Engineer: The target is a pyridoxamine 5'-phosphate oxidase N-terminal domain-containing protein from Bacillota.

Target sequence: MTKEDVLELLPNGTMGYFSTVNADGFPETRFWQFQFEEDGKFYFATNNTKDVFKEVVKNPKVGFTTAEATGKHIIRIVGKATIITKPSEKEEAYSKMDKVVLSLYKTWSNPLLEIFYISDCEIKFTKGFALPEVIKD

Starting minibinder: MSAEELLEFIEEFIDDVFDENGKTEQDEELEKFAKSELKKQKGKSLSEIRAFFFTLVLLIDFYLFN

Structure prediction before any mutation:
Amino acid sequence: MTKEDVLELLPNGTMGYFSTVNADGFPETRFWQFQFEEDGKFYFATNNTKDVFKEVVKNPKVGFTTAEATGKHIIRIVGKATIITKPSEKEEAYSKMDKVVLSLYKTWSNPLLEIFYISDCEIKFTKGFALPEVIKD
Amino acid sequence: MSAEELLEFIEEFIDDVFDENGKTEQDEELEKFAKSELKKQKGKSLSEIRAFFFTLVLLIDFYLFN
Repeated sequence: MTKEDVLELLPNGTMGYFSTVNADGFPETRFWQFQFEEDGKFYFATNNTKDVFKEVVKNPKVGFTTAEATGKHIIRIVGKATIITKPSEKEEAYSKMDKVVLSLYKTWSNPLLEIFYISDCEIKFTKGFALPEVIKD
Repeated sequence: MSAEELLEFIEEFIDDVFDENGKTEQDEELEKFAKSELKKQKGKSLSEIRAFFFTLVLLIDFYLFN
């Protein structure tokens, strides 16, 4: 299974479980929408008033897990989060976001909008009942 | 339950959720988005509409409540 094969099974806008470490060192997990992948970076967007954003700022070690609705495959990603602070980079990433994000924020410069990506990723893939496969670049 | 009945149920679900919870400008935009996406489901199979509804519930949960 190549990285490209896995990416075909992770369409833009896919919902999954996103995991963070809170200020007390406990795991937190919630549903979150994956936006897109580019150059080994997995992009996400959030409102900066939410706990998940504050947690990512304090501890960039994060995970994202998604499973196809009928159980055909599971994708697990762990890596390091980086918040986009350069305006030109934020504008470019925003232009590629899912329609729901575009509807909610209207412009890339919305003061509530934060965009980050996960990099240095370890990707694991499971098809059916097979053992997980670590996906290499 | 027919595809048409499910579409009607989903529309009522959206109305109910946002009547009780939609307070911000972003919440209003999320409601508009959800209704627009629901209209695109007309003519689809029951299984396709159920999959849409599952995804919609998750999106609303994240963007409205989390």

Analyst: All structures and binding outcomes here are predictions from a modeled interface, not measurements.

Engineer: What does Q26E do in the binder's second helix?

Analyst: Computed binding goes down. Gln26 hydrogen-bonds to target Asn47 and the Leu104 backbone, and rests against Leu104 and Tyr105. Glutamate cannot donate a hydrogen bond as the amide does, which may matter, but the variant has no reliable pose to inspect.

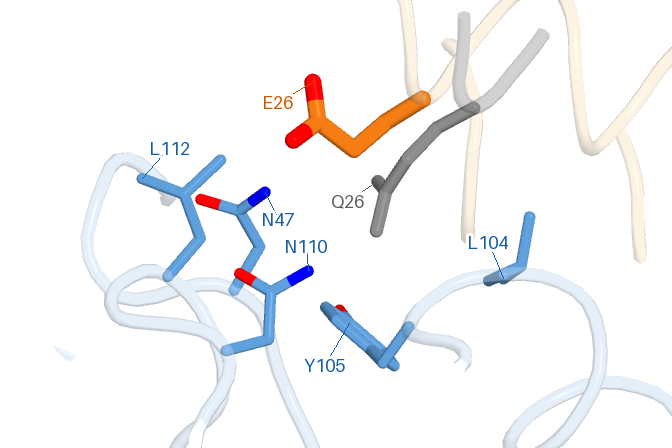
Q26E near target Asn47, Leu104 and Tyr105, with the old side chain gray, the new one orange and target residues blue. Here and below, any dashes link polar atoms that lie close in one sampled model; the description keeps to bonds found in a majority of the models.

Engineer: What about F33N with L58W?

Analyst: The pair ranks worse. Phe33 lies against target Lys99 and Val100, while Leu58, in the binder's third helix, meets target Met15 and Phe31. Both patches may suffer, but the modeled complex is too uncertain to blame either replacement.

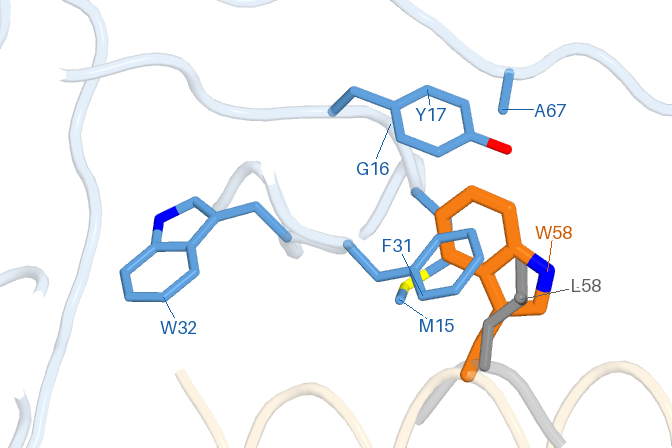
L58W among target Met15, Phe31, Trp32 and Ala67.

Engineer: And Q26E with N66D?

Analyst: It is a predicted loss. Besides the amide at 26, this changes the binder's terminal residue, whose backbone hydrogen-bonds to target Lys50. Without a dependable pose, the aspartate's role is unclear.

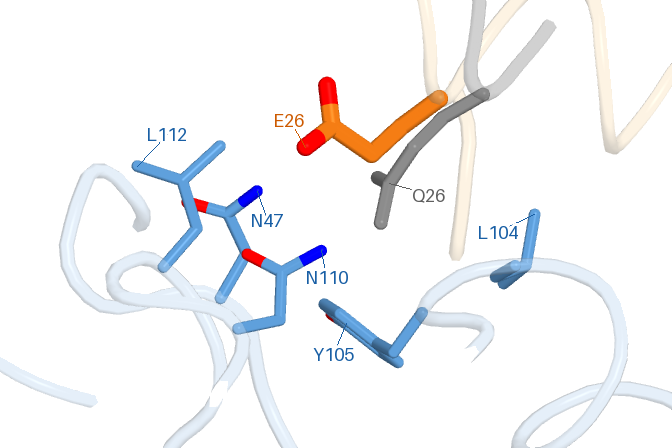
Q26E beside target Asn47, Leu104 and Tyr105.

Engineer: How does E29N fare?

Analyst: Predicted affinity is about the same. This second-helix position trades a salt bridge with target Lys106 for a hydrogen bond to the Leu104 backbone, while binder Gln26 loses its hold on that leucine. The changes plausibly cancel, and the starting sequence remains the working design.

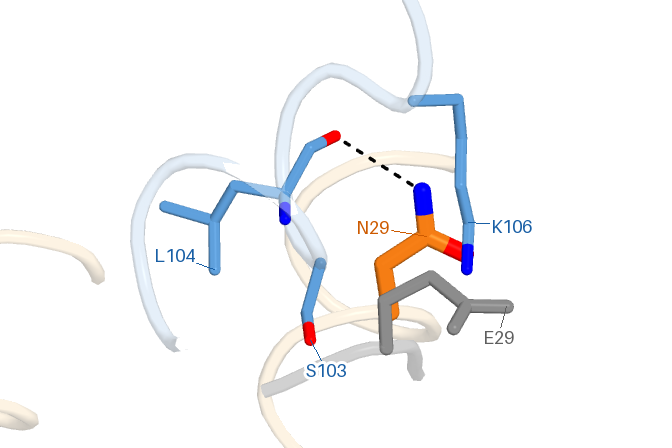
E29N with target Ser103, Leu104 and Lys106.

Engineer: What happens with D61E in the third helix?

Analyst: Computed binding holds steady. The longer acid lies against target Phe31, which aspartate only grazes, but the contact brings no evident benefit and the replacement is not kept.

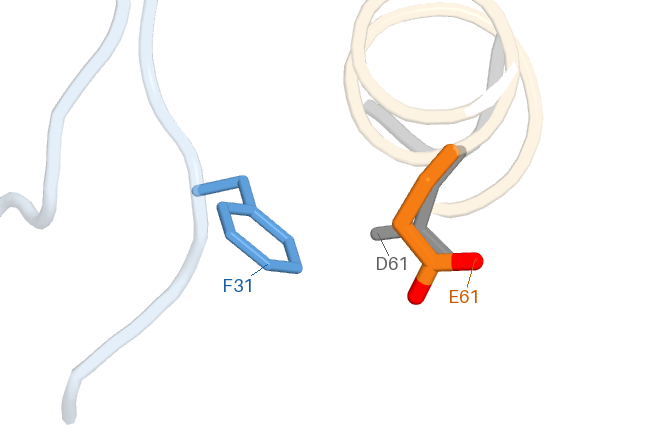
D61E next to target Phe31.

Engineer: Suppose T55R, L58M and N66D come together.

Analyst: Predicted affinity increases, and this becomes the working design. Arg55 brushes target Met15, where threonine has no stable contact. Flexible Met58 keeps leucine's partners and also reaches target Ala67. Asp66 retains the bond to target Lys50, adding a salt bridge with Arg30 and a hydrogen bond to the Val52 backbone. The backbone of binder Tyr63 also bonds to that lysine. No single replacement can take the credit.

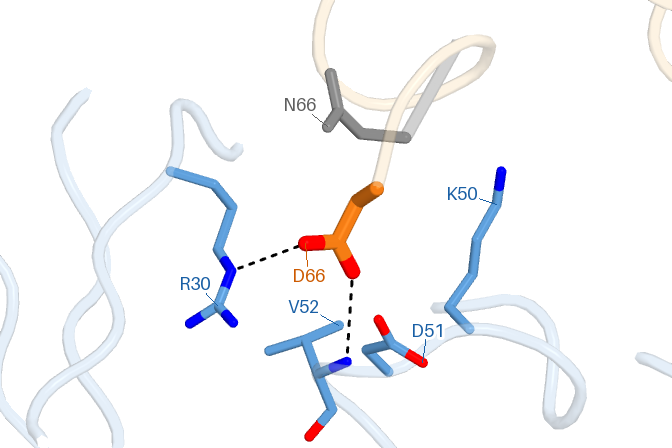
N66D among target Arg30, Lys50 and Val52.

Engineer: What does F62Q do on that background?

Analyst: It gives a predicted gain and is carried forward. Phe62, in the third helix, touches target Arg30, Phe31, Trp32 and Val52. Glutamine keeps the Trp32 contact and hydrogen-bonds to the target's Gln33 backbone, suggesting that this spot favors a polar partner over broad packing. Binder Tyr63 gains a bond to target Gln35, and binder Leu64 takes over its backbone bond to target Lys50, although Asp66 on the binder loses its salt bridge.

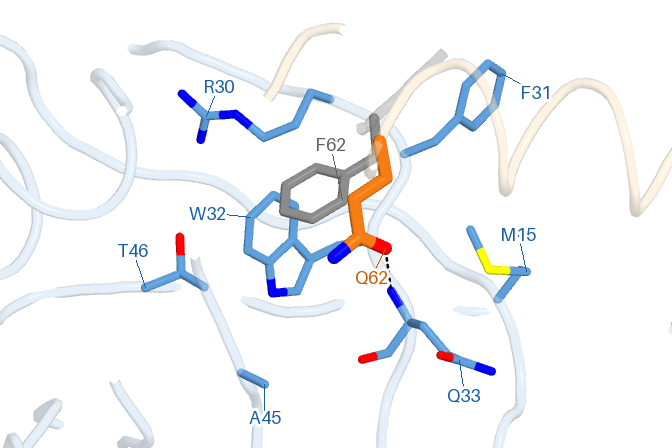
F62Q with target Arg30, Phe31, Trp32 and Gln33.

Engineer: How about L30Y, R55L and L59N?

Analyst: Computed binding goes down sharply. Tyr30 adds target Val100 to leucine's Leu104 contact, and binder position 59 still meets target Met15. Leu55, however, loses arginine's hydrogen bond to the target's Gly13 backbone and scarcely reaches Met15. Binder Tyr63 also loses its bonds to target Gln33 and Gln35. These losses may outweigh the contacts gained elsewhere.

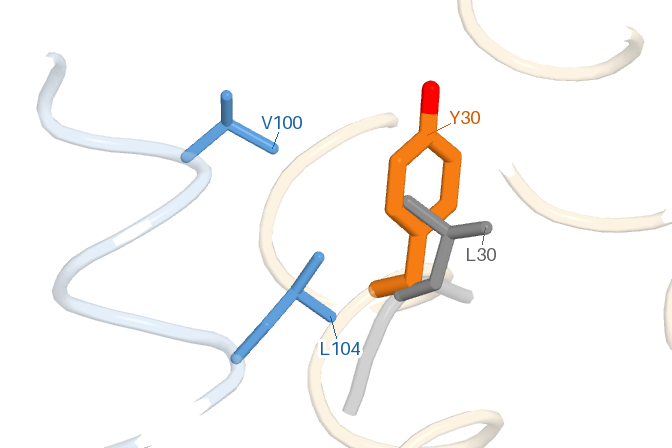
L30Y beside target Val100 and Leu104.

Engineer: And Q26W, R55I and M58F?

Analyst: This variant ranks worse. Both aromatics keep their predecessors' packing partners, but Trp26 gives up the bond to target Asn47, and binder Ile55 cannot bond to target Gly13. The link from binder Tyr63 to target Gln35 goes too. Greasy bulk seems a poor substitute for these polar contacts.

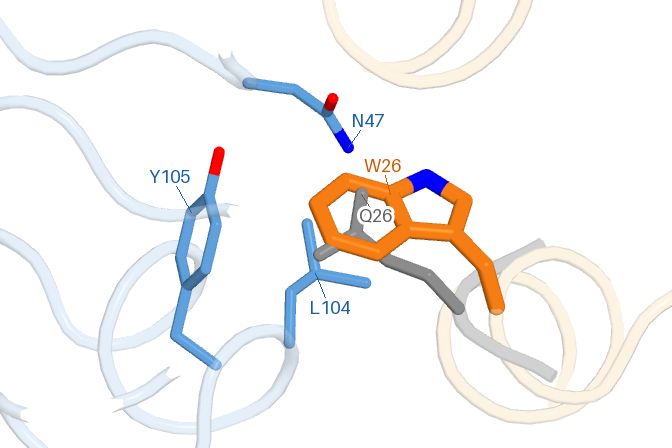
Q26W near target Asn47, Leu104 and Tyr105.

Engineer: What does R55Y do alone?

Analyst: It is predicted to impair binding. Tyrosine still rests on target Met15 but misses the Gly13 backbone, and binder Leu59 loses its contact with that methionine. Other contacts shift both ways. Arginine probably suits the site because its long stem can pack while its tip donates a hydrogen bond.

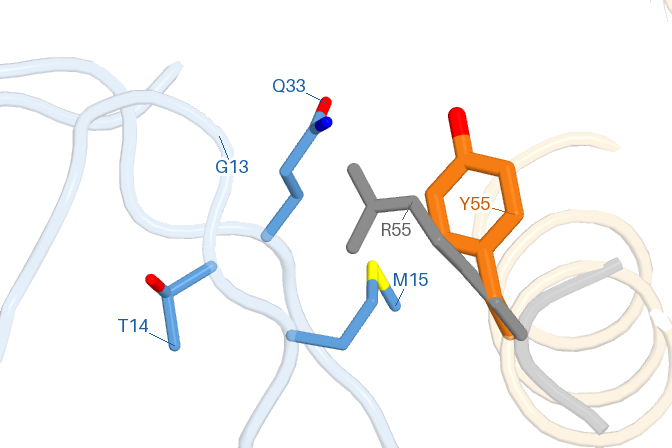
R55Y with target Gly13, Thr14, Met15 and Gln33.

Engineer: What comes of Q26W, F33W and M58V?

Analyst: A large predicted loss, with no trustworthy placement of the binder. The tryptophans may crowd the target stretch from Lys99 to Tyr105, and valine may fall short of target Met15 and Phe31, but both ideas are conjecture.

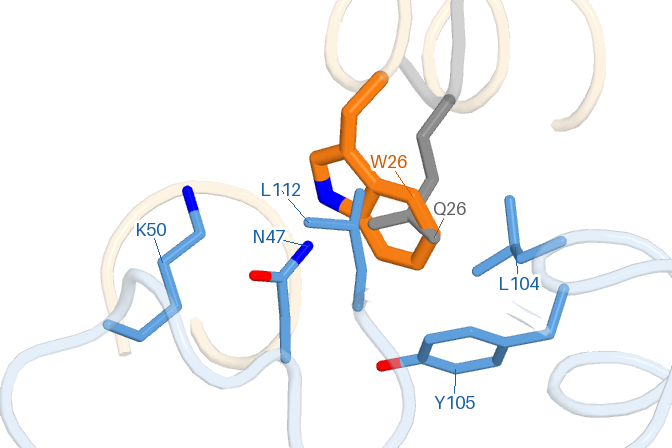
Q26W among target Asn47, Lys50, Leu104 and Tyr105.

Engineer: And F13M, in the first helix?

Analyst: It ranks about the same and is left out. Neither side chain makes lasting contact with the target.

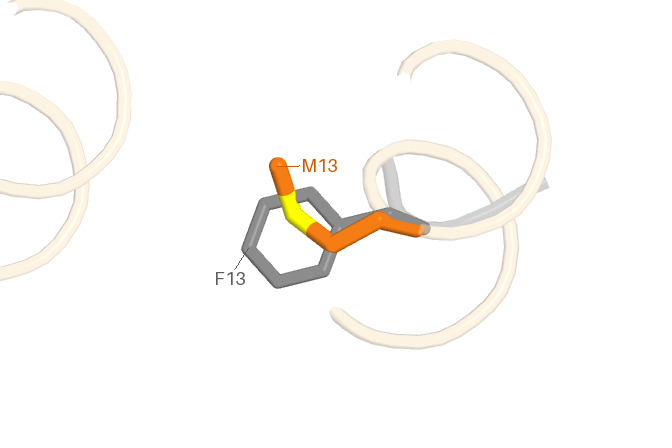
F13M, with no target residue close enough to draw.

Engineer: How does D61H compare?

Analyst: Computed binding goes up, so His61 joins the working design. Both aspartate and histidine lie against target Phe31 here, and binder Met58 picks up target Ala67. A largely neutral ring plausibly suits an aromatic neighbor better than an acid does, which also fits the lack of change with glutamate.

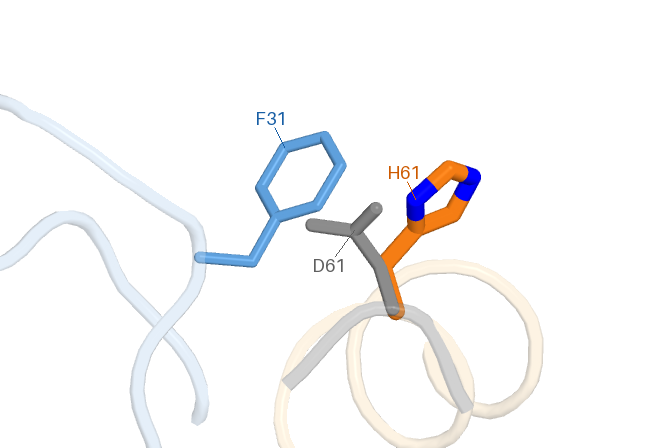
D61H beside target Phe31.

Engineer: What about Q26E with L30F?

Analyst: Predicted affinity decreases greatly. Glu26 keeps the bond to target Asn47 but loses all contact with Leu104 and Tyr105. Phe30 reaches target Val100 as well as Leu104, while binder Tyr63 loses target Gln35 and Val101. Both variants with a ring at 30 disturb that tyrosine, hinting at crowding, though neither isolates the effect.

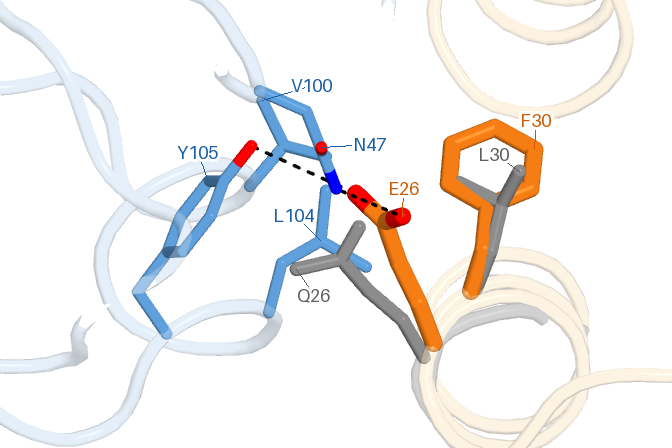
Q26E and L30F with target Asn47, Val100, Leu104 and Tyr105.

Engineer: And F33E with Q62I?

Analyst: The pair ranks far worse. Glu33 forms a salt bridge with target Lys99 but gives up the ring's packing against Lys99 and Val100. Ile62 touches target Met15 and Phe31 through Gln33, yet cannot make glutamine's bond to the backbone. Either loss could be responsible.

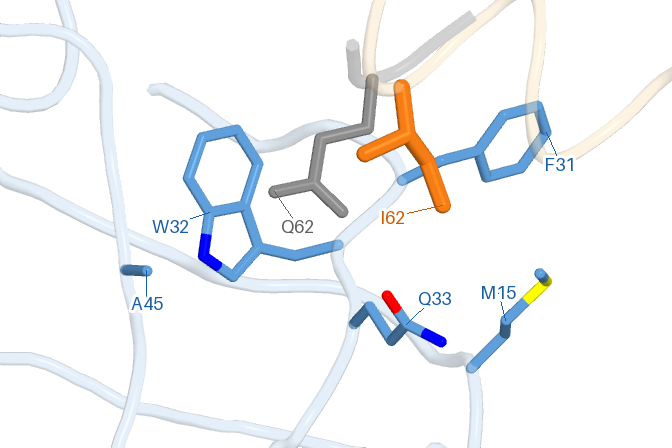
Q62I among target Met15, Phe31, Trp32 and Gln33.

Engineer: What do M58Q and F65L do?

Analyst: They are predicted to impair binding. Gln58 stays against target Met15 and Phe31 but loses Ala67, and an amide may be ill suited to that nonpolar patch. Binder Phe65 only skims target Lys50, and leucine there has no steady partner. The two effects cannot be separated.

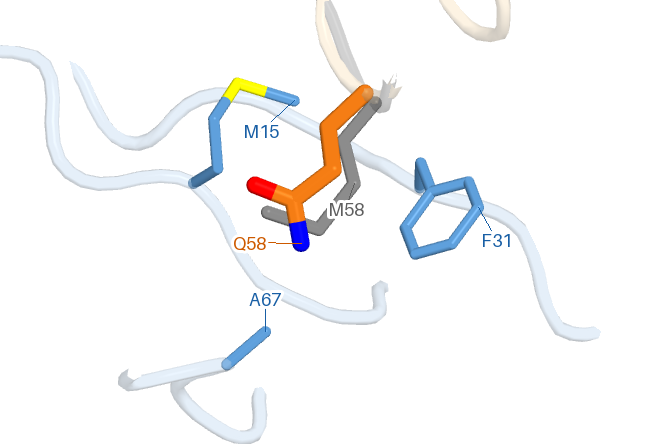
M58Q near target Met15, Phe31 and Ala67.

Engineer: How does F33E fare with Y63T?

Analyst: Computed binding goes down steeply, and no credible pose emerges. Tyr63 normally bonds to target Gln33 and Gln35 while nestling against Val100, Val101 and Leu104. Threonine is probably too short to do both, and the binder's ring at 33 disappears as well.

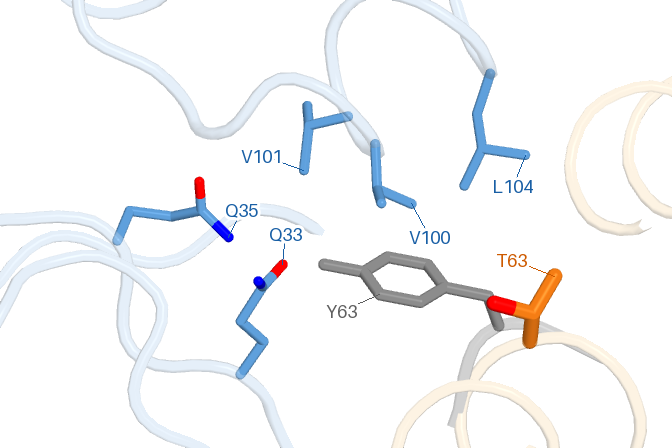
Y63T with target Gln33, Gln35, Val100, Val101 and Leu104.

Engineer: What about Q26E with E29N?

Analyst: The variant ranks better and becomes the working design. Glu26 gives up the bonds to target Asn47 and Leu104 for one to Asn110, and lies against Leu104, Tyr105 and Leu112. Asn29 drops the salt bridge with target Lys106 and supplies the bond to the Leu104 backbone. Binder Phe33 also gains target Ser103.

On the starting sequence, Q26E alone is a predicted loss and E29N is neutral. Together, asparagine may restore the missing donor and remove a like charge one helical turn away, although the intervening replacements could also contribute.

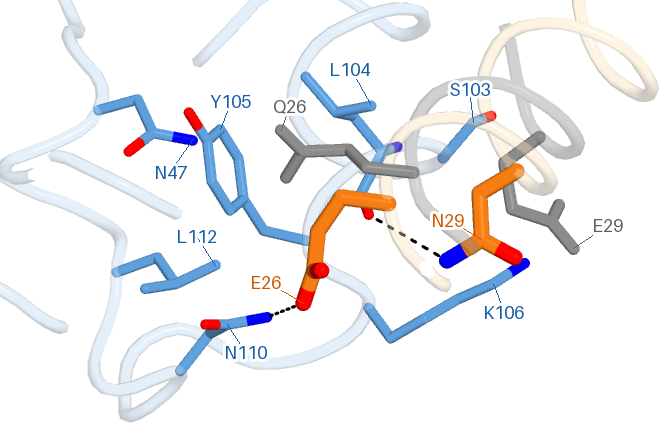
Q26E and E29N among target Asn47, Leu104, Tyr105, Lys106, Asn110 and Leu112.

Engineer: And K32E?

Analyst: Predicted affinity is essentially unchanged. Neither charge at this second-helix position engages the target steadily, and lysine stays.

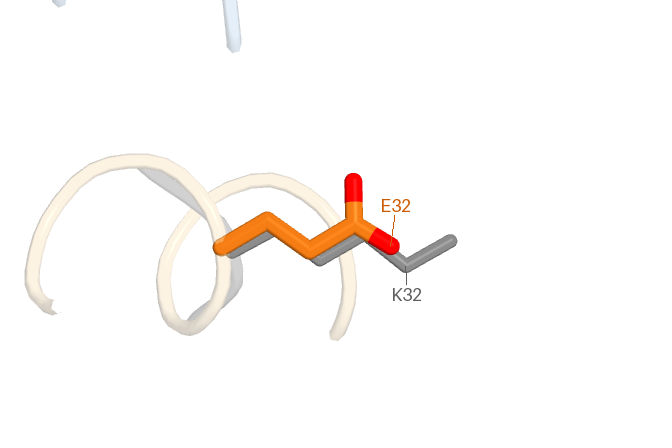
K32E, with no target residue near enough to show.

Engineer: Which design is best overall?

Analyst: The one carrying Q26E, E29N, T55R, L58M, D61H, F62Q and N66D. It ranks far better than the start, with a confidently predicted interface.

Final sequence: MSAEELLEFIEEFIDDVFDENGKTEEDENLEKFAKSELKKQKGKSLSEIRAFFFRLVMLIHQYLFD

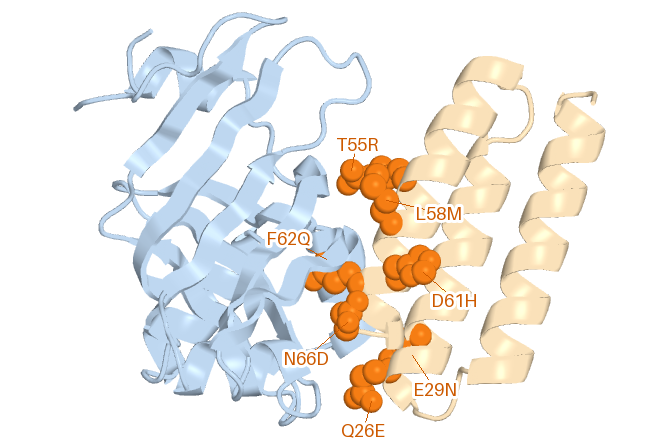
The final complex, with the target pale blue, the binder pale orange and side chains that differ from the start as orange spheres.

Engineer: What does this target want from a binder?

Analyst: The predictions favor nonpolar packing combined with hydrogen bonds to the target's backbone. On the binder's third helix, that means a long donor at 55 for target Gly13, a flexible hydrophobe at 58 for target Met15 and Phe31, histidine at 61 beside that same ring, and an amide at 62 for target Gln33. Tyrosine at 63 spans the target's strand and helix. On the second helix, they favor leucine at 30 and phenylalanine at 33, with Glu26 and Asn29 as a pair around target Leu104.

They disfavor glutamate at both 26 and 29, and replacing arginine at 55 with tyrosine. Variants with rings at 30, polar residues at 33 or 58, or a short side chain at 63 also rank worse, though that evidence comes only from combined replacements.